Side-chain swaps in a minibinder against a lotus phytocyanin domain

The starting design is a 64-residue, three-helix minibinder that lies against strands and loops of a phytocyanin domain-containing protein from Nelumbo nucifera.

Target: MAKTQIYLFLFAVMGCILMSPSSSTFIHVVGGSFGWGIPDNTTFYQDWAKPRTFGVGDKLVFLYRTGVHDVLEVSQKDFKACTQNNVTAMHFAGPTILELTEPGDHYYYCGVGAHCEAGQKLKITVCNKLGSSGHHSHN

Starting design: MPISELSDQELLAYLLRMFKRLKESKNGASNENLRALREILDDPDIPTDELYEKVRAVAERILQ

Here is the predicted structure of the unmutated complex.
């Protein structure tokens, strides 16, 4: 049984680097057919995200009913601790659609009750589009 | 065909209604349509234009 955390990491990194230039945007329905809710296990959203490639210009769709869940964008520290010290965005109306405008790591969770602690949280890594290579500059 | 008539808000409304049906349905008589919806929602690589067309096609079969 060979589990390669390095292989999964390299595949994700290679996906960003080797991603073909794309003029189309993709829509990612967070959690797929499960939607945005309290998962059966705490790795559900990370497992959902693993085979996927997220690029600048793509969108995330969080499917939930208003009042039952929400979507908070937070720092890595708050994501790990399920705290709200540095919340960068809050969305309370379900469903929520978000455009990914910045590359790098992004952290989301539901701030209702103990939903974050129960695993209703998502980390993604957003890649730059390769279509900007014509302005390549090494400074 | 690009569907300018489906805004983001219209797409979300269809997705939410179909999602609600998916959650309420156990093993309904039209499992083929619900399987199609699950495949659409679980597919990691659907471009936006293709998603709109797939969602509309499934919505007309599920929401009738």
């Amino acid at each position: 049984m060979a589990k390669t955390q390095i292989y999964l990491f390299l595949f994700a990194v290679m996906g960003c680097i080797l991603m073909s230039p794309s003029s189309s945007t993709f829509i990612h329905v967070v959690g797929g057919s499960f939607g945005w809710g309290i998962p059966d296990n705490t790795t559900f959203y990370q497992d959902w995200a693993k085979p996927r490639t997220f690029g600048v210009g793509d969108k995330l769709v969080f499917l939930y009913r208003t009042g039952v869940h929400d979507v908070l964008e937070v720092s890595q520290k708050d994501f790990k601790a399920c705290t709200q010290n540095n919340v960068t965005a809050m969305h309370f109306a379900g469903p929520t659609i978000l455009e990914l405008t910045e590359p790098g790591d992004h952290y989301y969770y539901c701030g209702v009750g103990a939903h974050c602690e129960a695993g209703q949280k998502l980390k993604i890594t957003v890649c730059n589009k390769l279509g900007s290579s014509g302005h390549h500059s090494h400074n | 065909m690009p569907i300018s008539e489906l805004s983001d808000q219209e797409l979300l409304a269809y997705l939410l209604r179909m999602f609600k049906r998916l959650k309420e349905s156990k093993n309904g008589a039209s499992n083929e349509n619900l399987r199609a919806l699950r495949e659409i929602l679980d597919d990691p690589d659907i471009p936006t234009d293709e998603l709109y067309e797939k969602v509309r096609a499934v919505a007309e079969r599920i929401l009738q």

Helix 1 covers the target's Val61, Leu63, Pro95 and Ile97, helix 2 meets the target loop around Ser33, and helix 3 rests on the target's Thr25 and Ile27. All structures and binding changes here are computer predictions, with nothing measured in the lab. Each mutant carries swaps in the binder and is compared with the parent sequence, the best design up to that point.

In Asp8Glu + Asp42Asn + Pro47Asp, the original residues form a salt bridge to target Lys59, hydrogen bonds to target Ser33 and Arg52, and a contact with target Phe26, respectively. The mutant is predicted to underperform the parent sequence. Its placement is uncertain, so contacts cannot explain the loss.

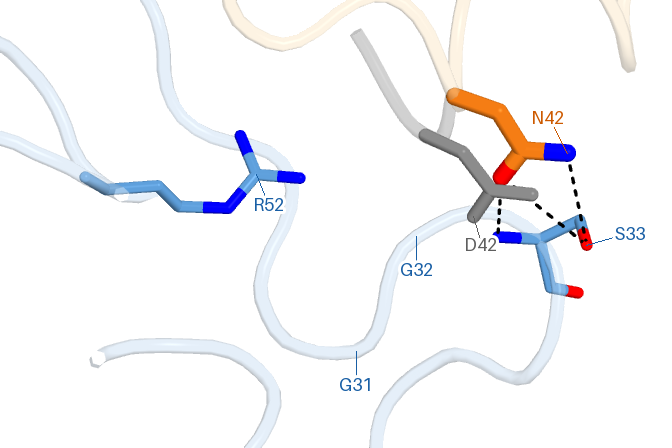
Asp42Asn near target Gly32, Ser33 and Arg52, with the old side chain gray, the new one orange and target residues blue. Dashes in these pictures mark polar contacts in a single prediction; the discussion ignores those that don't recur across predictions.

Asp8Glu + Asp42Ser + Ile46Val alters the same two aspartates and an isoleucine that grazes target Phe26 and Ile27. Predicted binding is much weaker. No reliable arrangement emerges, though serine may be too short to replace aspartate's hydrogen bonds.

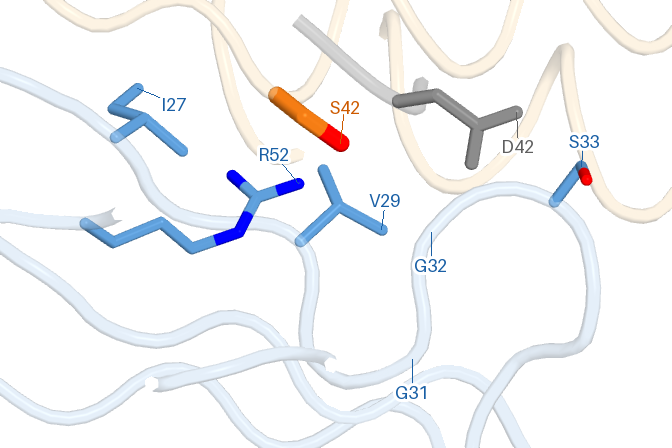
Asp42Ser, overlaid on the parent's pose, near target Gly32, Ser33 and Arg52.

Leu16Phe + Leu22Thr + Arg38Asp replaces a leucine on target Pro95 and two residues beside target Ser33. The binder is expected to stick about as before. Phe16 reaches target Phe34, Gly35 and Leu63, Thr22 loses steady contact, and Asp38 stays by Ser33. Gains and losses may cancel.

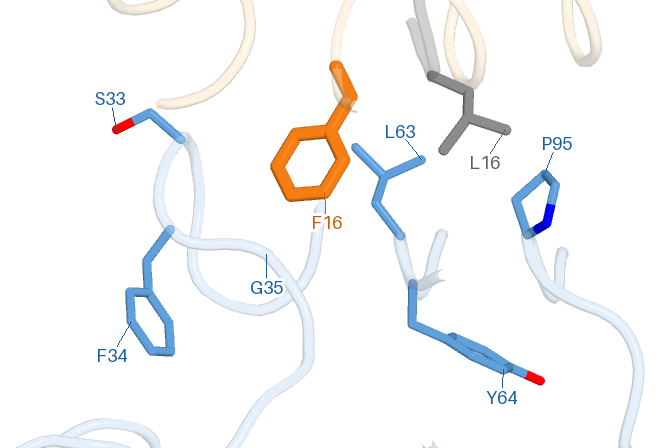
Leu16Phe among target Phe34, Gly35, Leu63 and Pro95.

Asp42Asn + Asp43Glu + Leu51Phe changes the hydrogen-bonding partner of target Ser33, a residue skimming target Arg52, and a leucine on target Ile27. In the model, the binder becomes far better at binding, and this mutant becomes the parent sequence. Asn42 keeps the Ser33 bonds, Glu43 stays peripheral, and Phe51 spans target Ile27 and Val29. Binder Gln9 gains a hydrogen bond to the backbone of target Pro95. Fuller coverage of the hydrophobic strand by the aromatic ring is a plausible cause, but no swap is isolated.

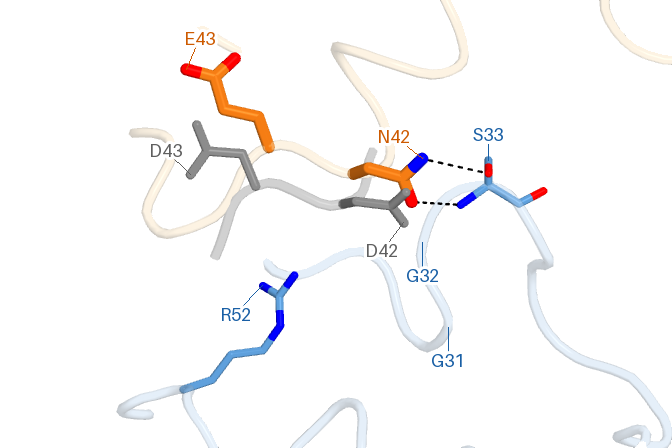
Asp42Asn + Asp43Glu beside target Gly32, Ser33 and Arg52.

In Asp8Arg + Gln9Met + Tyr52Arg, the old residues brush target Ile97, bond to the backbone of target Pro95 and lean on target Ile27, respectively. The mutant behaves as a severely compromised binder in the prediction. Its position is unresolved, but methionine cannot replace glutamine's side-chain hydrogen bond, and Arg8 may repel target Lys59.

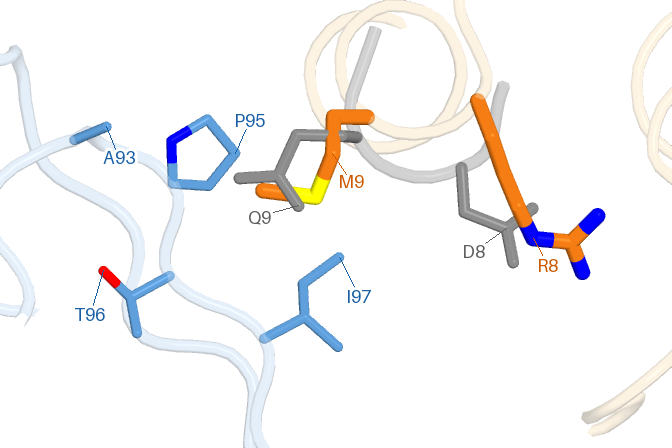
Gln9Met + Asp8Arg near target Pro95 and Ile97.

Leu12Phe + Ala13Leu + Leu41Ile enlarges two residues on target Pro95, the first also touching target Val61 and Ile97, and reshapes a leucine on target Val29, Ser33 and Leu63. Computed binding is diminished. Phe12 adds target Ile27 and Leu63, Leu13 stays on Pro95, and Ile41 leaves Ser33 and Leu63 while meeting target Gly32. Extra bulk may keep helix 1 from seating well despite its wider contact.

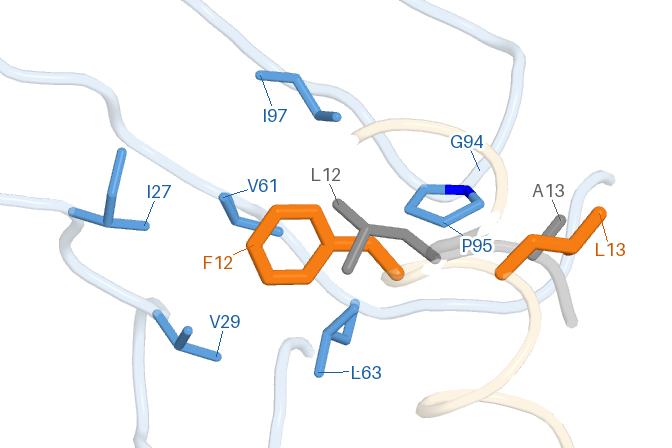
Leu12Phe + Ala13Leu against target Val61, Leu63, Pro95 and Ile97.

Leu12Ala + Leu41Phe + Phe51Trp revisits those two leucines, along with the ring on target Ile27 and Val29. The mutant roughly matches the parent sequence in predicted binding. The binder shifts: Ala12 gives up target Val61, Phe41 holds target Val29 and Leu63, and Trp51 covers the same pair as before. Binder Asp8 regains its salt bridge to target Lys59, perhaps offsetting the loss of Gln9's hydrogen bond.

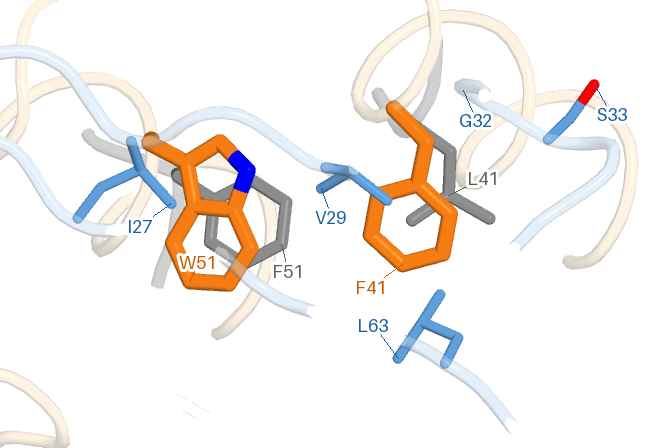
Leu41Phe + Phe51Trp over target Ile27, Val29 and Leu63.

Leu41Trp + Asn42Ser + Phe51Leu changes all three of a leucine on target Val29, the asparagine bonded to target Ser33, and the ring over target Ile27 and Val29. Modelled binding is far weaker. Without a dependable structure, crowding by tryptophan, serine's short reach and loss of the ring all remain possible causes.

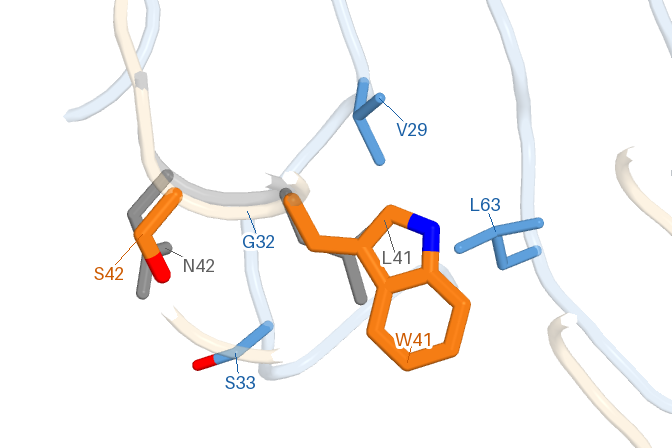
Leu41Trp + Asn42Ser near target Val29, Ser33 and Leu63.

Leu12Trp + Lys20Asp + Asn42Tyr replaces the leucine on target Val61, Pro95 and Ile97, a lysine near the like-charged target Arg65, and the partner of target Ser33. The binder is predicted to stick less tightly. Trp12 touches more of the target and Asp20 pairs with Arg65, but Tyr42 abandons Ser33 for target Trp48 and Arg52. Binder Ile46 also loses its backbone bond to target Ile27. The lost hydrogen bonds may outweigh the new salt bridge.

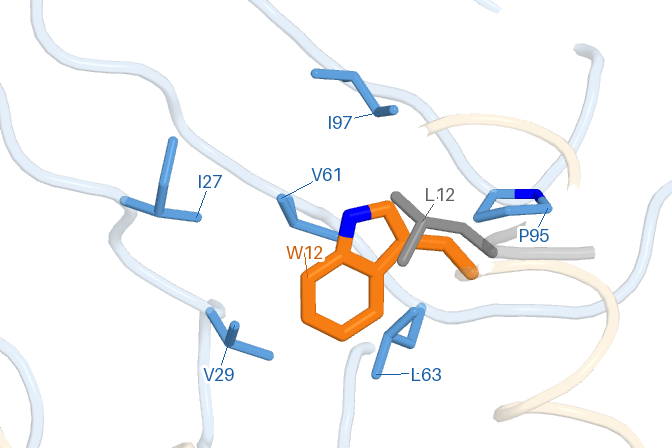
Leu12Trp among target Val29, Val61, Leu63, Pro95 and Ile97.

Leu12Val + Glu43Asp + Pro44Val alters that same leucine and two loop residues that only skim target Arg52. The model leaves the binder better at binding, and these swaps are carried forward in the parent sequence. Val12 keeps target Pro95 and Ile97, Asp43 remains peripheral, and Val44 settles against target Pro51 and Arg52. The salt bridge from binder Asp8 to target Lys59 returns, as it does with Ala12. A smaller residue at 12 may ease helix 1 into place, although the loop contact could matter as much.

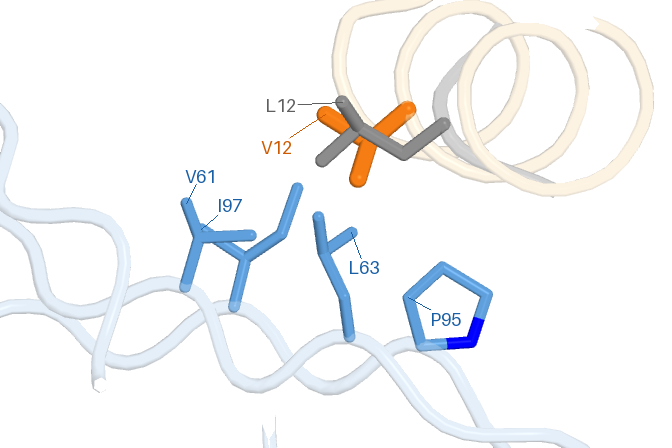
Leu12Val beside target Val61, Pro95 and Ile97.

In Asp43Met + Asp45Ser + Ile46Val, the aspartates lightly touch target Arg52 and Phe26, and the isoleucine's backbone bonds to target Ile27. The result is a compromised binder by prediction. Met43 makes a backbone bond to Arg52, Ser45 meets Phe26 and Val46 keeps its bond, while binder Val44 slips off target Pro51. These contacts do not clearly explain the decline.

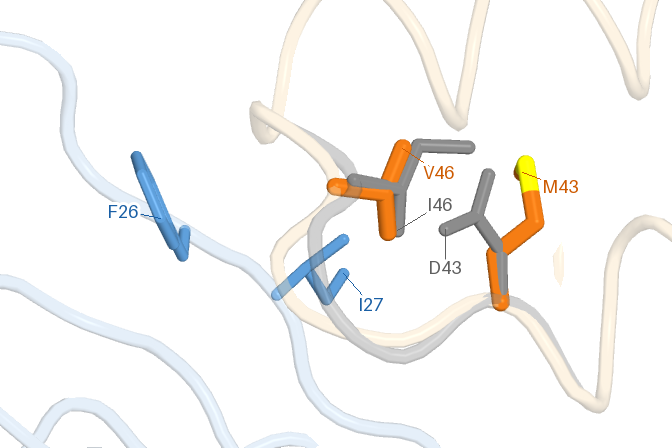
Ile46Val + Asp43Met, with target Phe26 and Ile27.

Leu16Gln + Leu41Met + Tyr52Gln changes residues lying on target Leu63 and Tyr64, on target Val29, Ser33 and Leu63, and on target Ile27, respectively. Predicted binding is essentially preserved. Gln16 bonds to the Tyr64 backbone, Met41 sits by target Gly32 and Ser33, and Gln52 nearly leaves Ile27. The new hydrogen bond may compensate for the one that binder Gln9 loses.

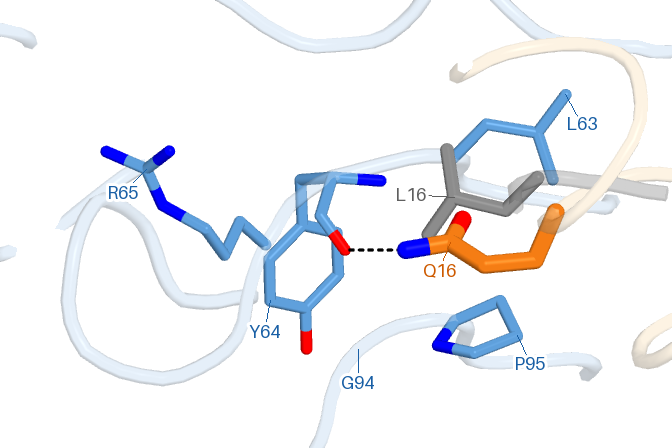
Leu16Gln near target Leu63, Tyr64 and Pro95.

Gln9Glu + Asp43Met + Val44Leu replaces the glutamine bonded to target Pro95, an aspartate grazing target Arg52, and the valine on target Pro51 and Arg52. The mutant is predicted to fall far short of the parent sequence. Its pose is uncertain, but charged glutamate cannot donate a hydrogen bond to a backbone carbonyl, which may contribute.

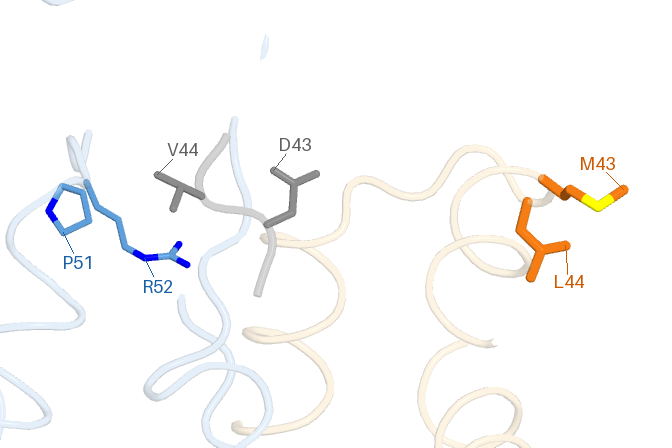
Val44Leu + Asp43Met, overlaid on the parent's pose, near target Pro51 and Arg52.

Asp8Glu + Asp45Thr + Pro47Thr changes the partner of target Lys59 and two loop residues by target Phe26. Mutant and parent are expected to bind about equally. Glu8 keeps the salt bridge and both threonines mirror the old contacts, suggesting that these positions tolerate modest change.

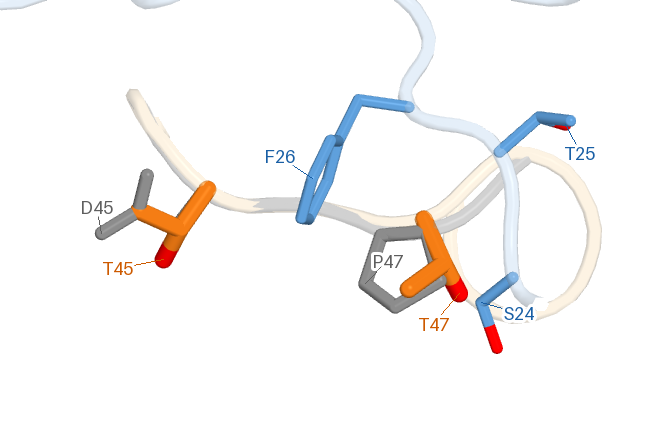
Pro47Thr + Asp45Thr beside target Thr25 and Phe26.

Leu16Met + Leu41Met + Pro47Thr swaps the two leucines that touch target Leu63 and the proline on target Phe26. The modelled binder sticks much as before. Met16 adds target Pro95, Met41 keeps target Val29 and Ser33 but loses Leu63, and Thr47 stays on Phe26. Flexible, nonpolar methionine seems an adequate substitute for leucine.

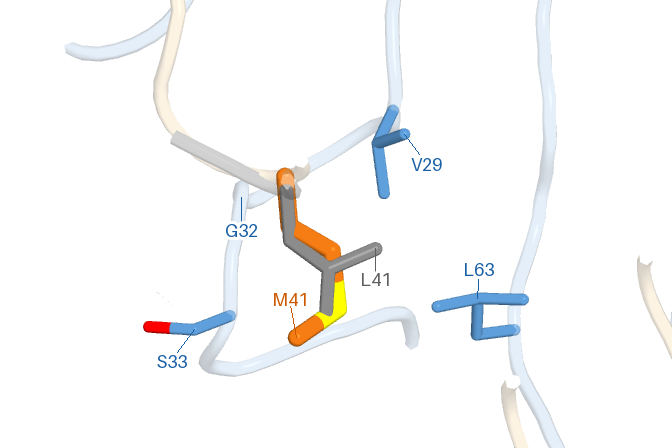
Leu41Met near target Val29, Ser33 and Leu63.

Asp8Glu + Leu16Met + Thr48Val alters the partner of target Lys59, the leucine on target Leu63 and Tyr64, and a threonine hydrogen-bonded to target Thr25. In the model, binding is no better or worse. Glu8 and Met16 retain the old contacts. Val48 keeps only the backbone-to-backbone bond but nestles among target Thr25, Phe26, Ile27 and Lys59, so packing may replace the hydroxyl's contribution.

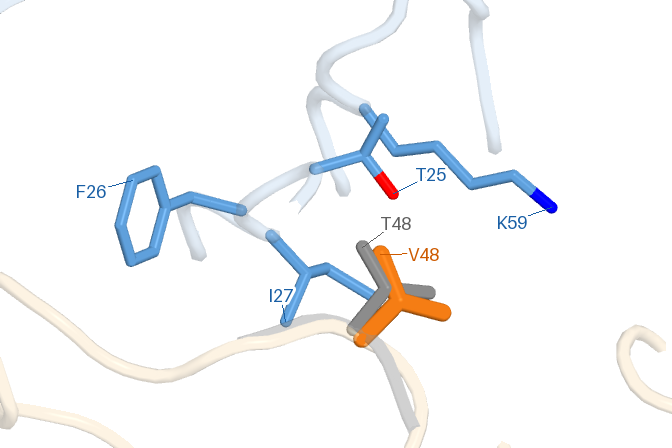
Thr48Val among target Thr25, Phe26, Ile27 and Lys59.

Leu16Phe + Asn42Arg + Phe51His replaces that leucine, the asparagine bonded to target Ser33, and the ring on target Ile27 and Val29. The mutant behaves as a much poorer binder in the prediction, and cannot be placed reliably. Phe16 is tolerated in an earlier background, so suspicion falls more on the long, charged arginine and the polar histidine.

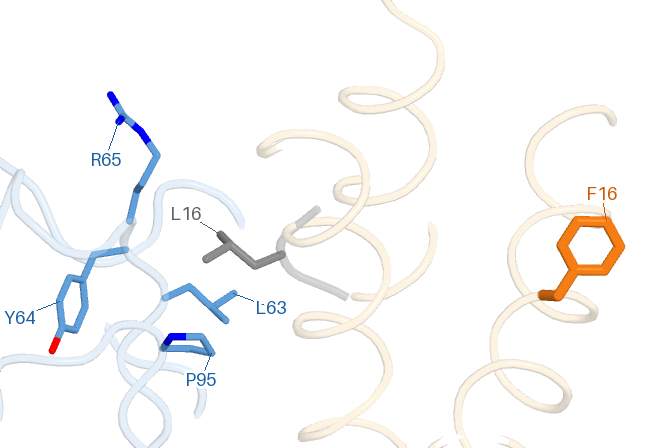
Leu16Phe, overlaid on the parent's pose, near target Leu63, Tyr64 and Pro95.

In Leu41Gly + Asp45Ser + Tyr52Phe, the leucine covers target Val29, Ser33 and Leu63, the aspartate brushes target Phe26, and the tyrosine rests on target Ile27. Computed binding is sharply diminished. Ser45 and Phe52 keep similar contacts, whereas Gly41 scarcely reaches the target, and the salt bridge from binder Asp8 disappears. Glycine probably leaves a cavity and may loosen helix 2.

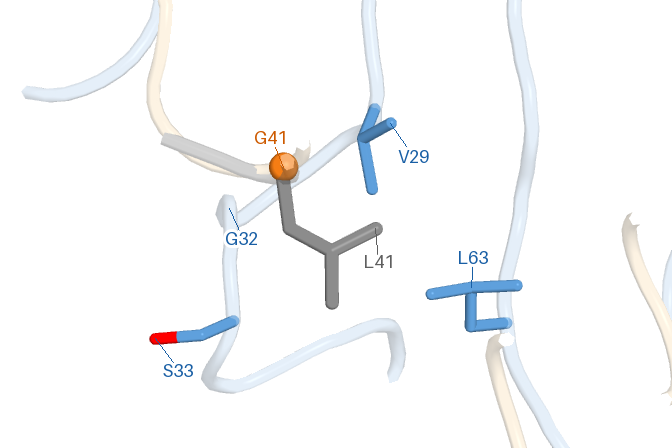
Leu41Gly beside target Val29, Gly32, Ser33 and Leu63.

The best design overall differs from the start by Leu12Val + Asp42Asn + Pro44Val + Leu51Phe. It has a confidently modelled interface and is predicted to bind far better than the starting design.

Final design: MPISELSDQELVAYLLRMFKRLKESKNGASNENLRALREILNDVDIPTDEFYEKVRAVAERILQ

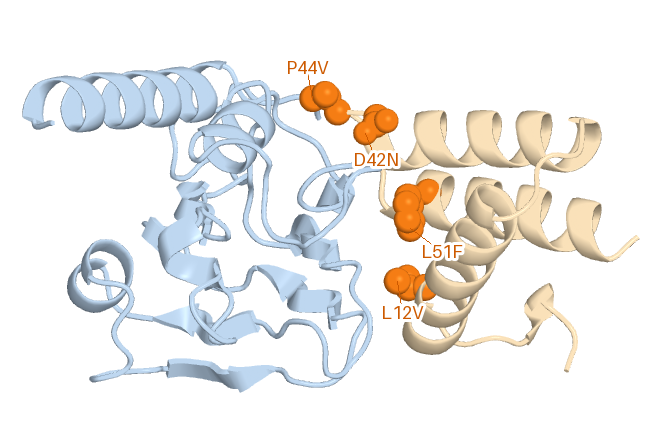
The final complex, with the target pale blue, the binder pale orange and side chains that differ from the start as orange spheres.

Because swaps come in groups, preferences at single positions are inferences. The predictions favor covering the target's Ile27, Val29 and Leu63 with a hydrophobic aromatic at binder position 51 and leucine, methionine or phenylalanine at 41. Against target Pro95 and Ile97, they favor a small nonpolar residue at 12, with glutamine at 9 to reach the target backbone and an acid at 8 for target Lys59. Binder position 42 suits asparagine, which hydrogen-bonds to target Ser33, and 44 suits valine against target Pro51 and Arg52. The backbone at binder positions 46 and 48 pairs with target Ile27 and Thr25, while 16, 47 and 48 accept some side-chain variation.

The predictions disfavor mutants with large aromatics at binder position 12, glycine or tryptophan at 41, serine, tyrosine or arginine at 42, or histidine at 51. On this surface, moderately sized side chains that preserve the hydrogen bonds appear to serve better than bulk that simply touches more of the target.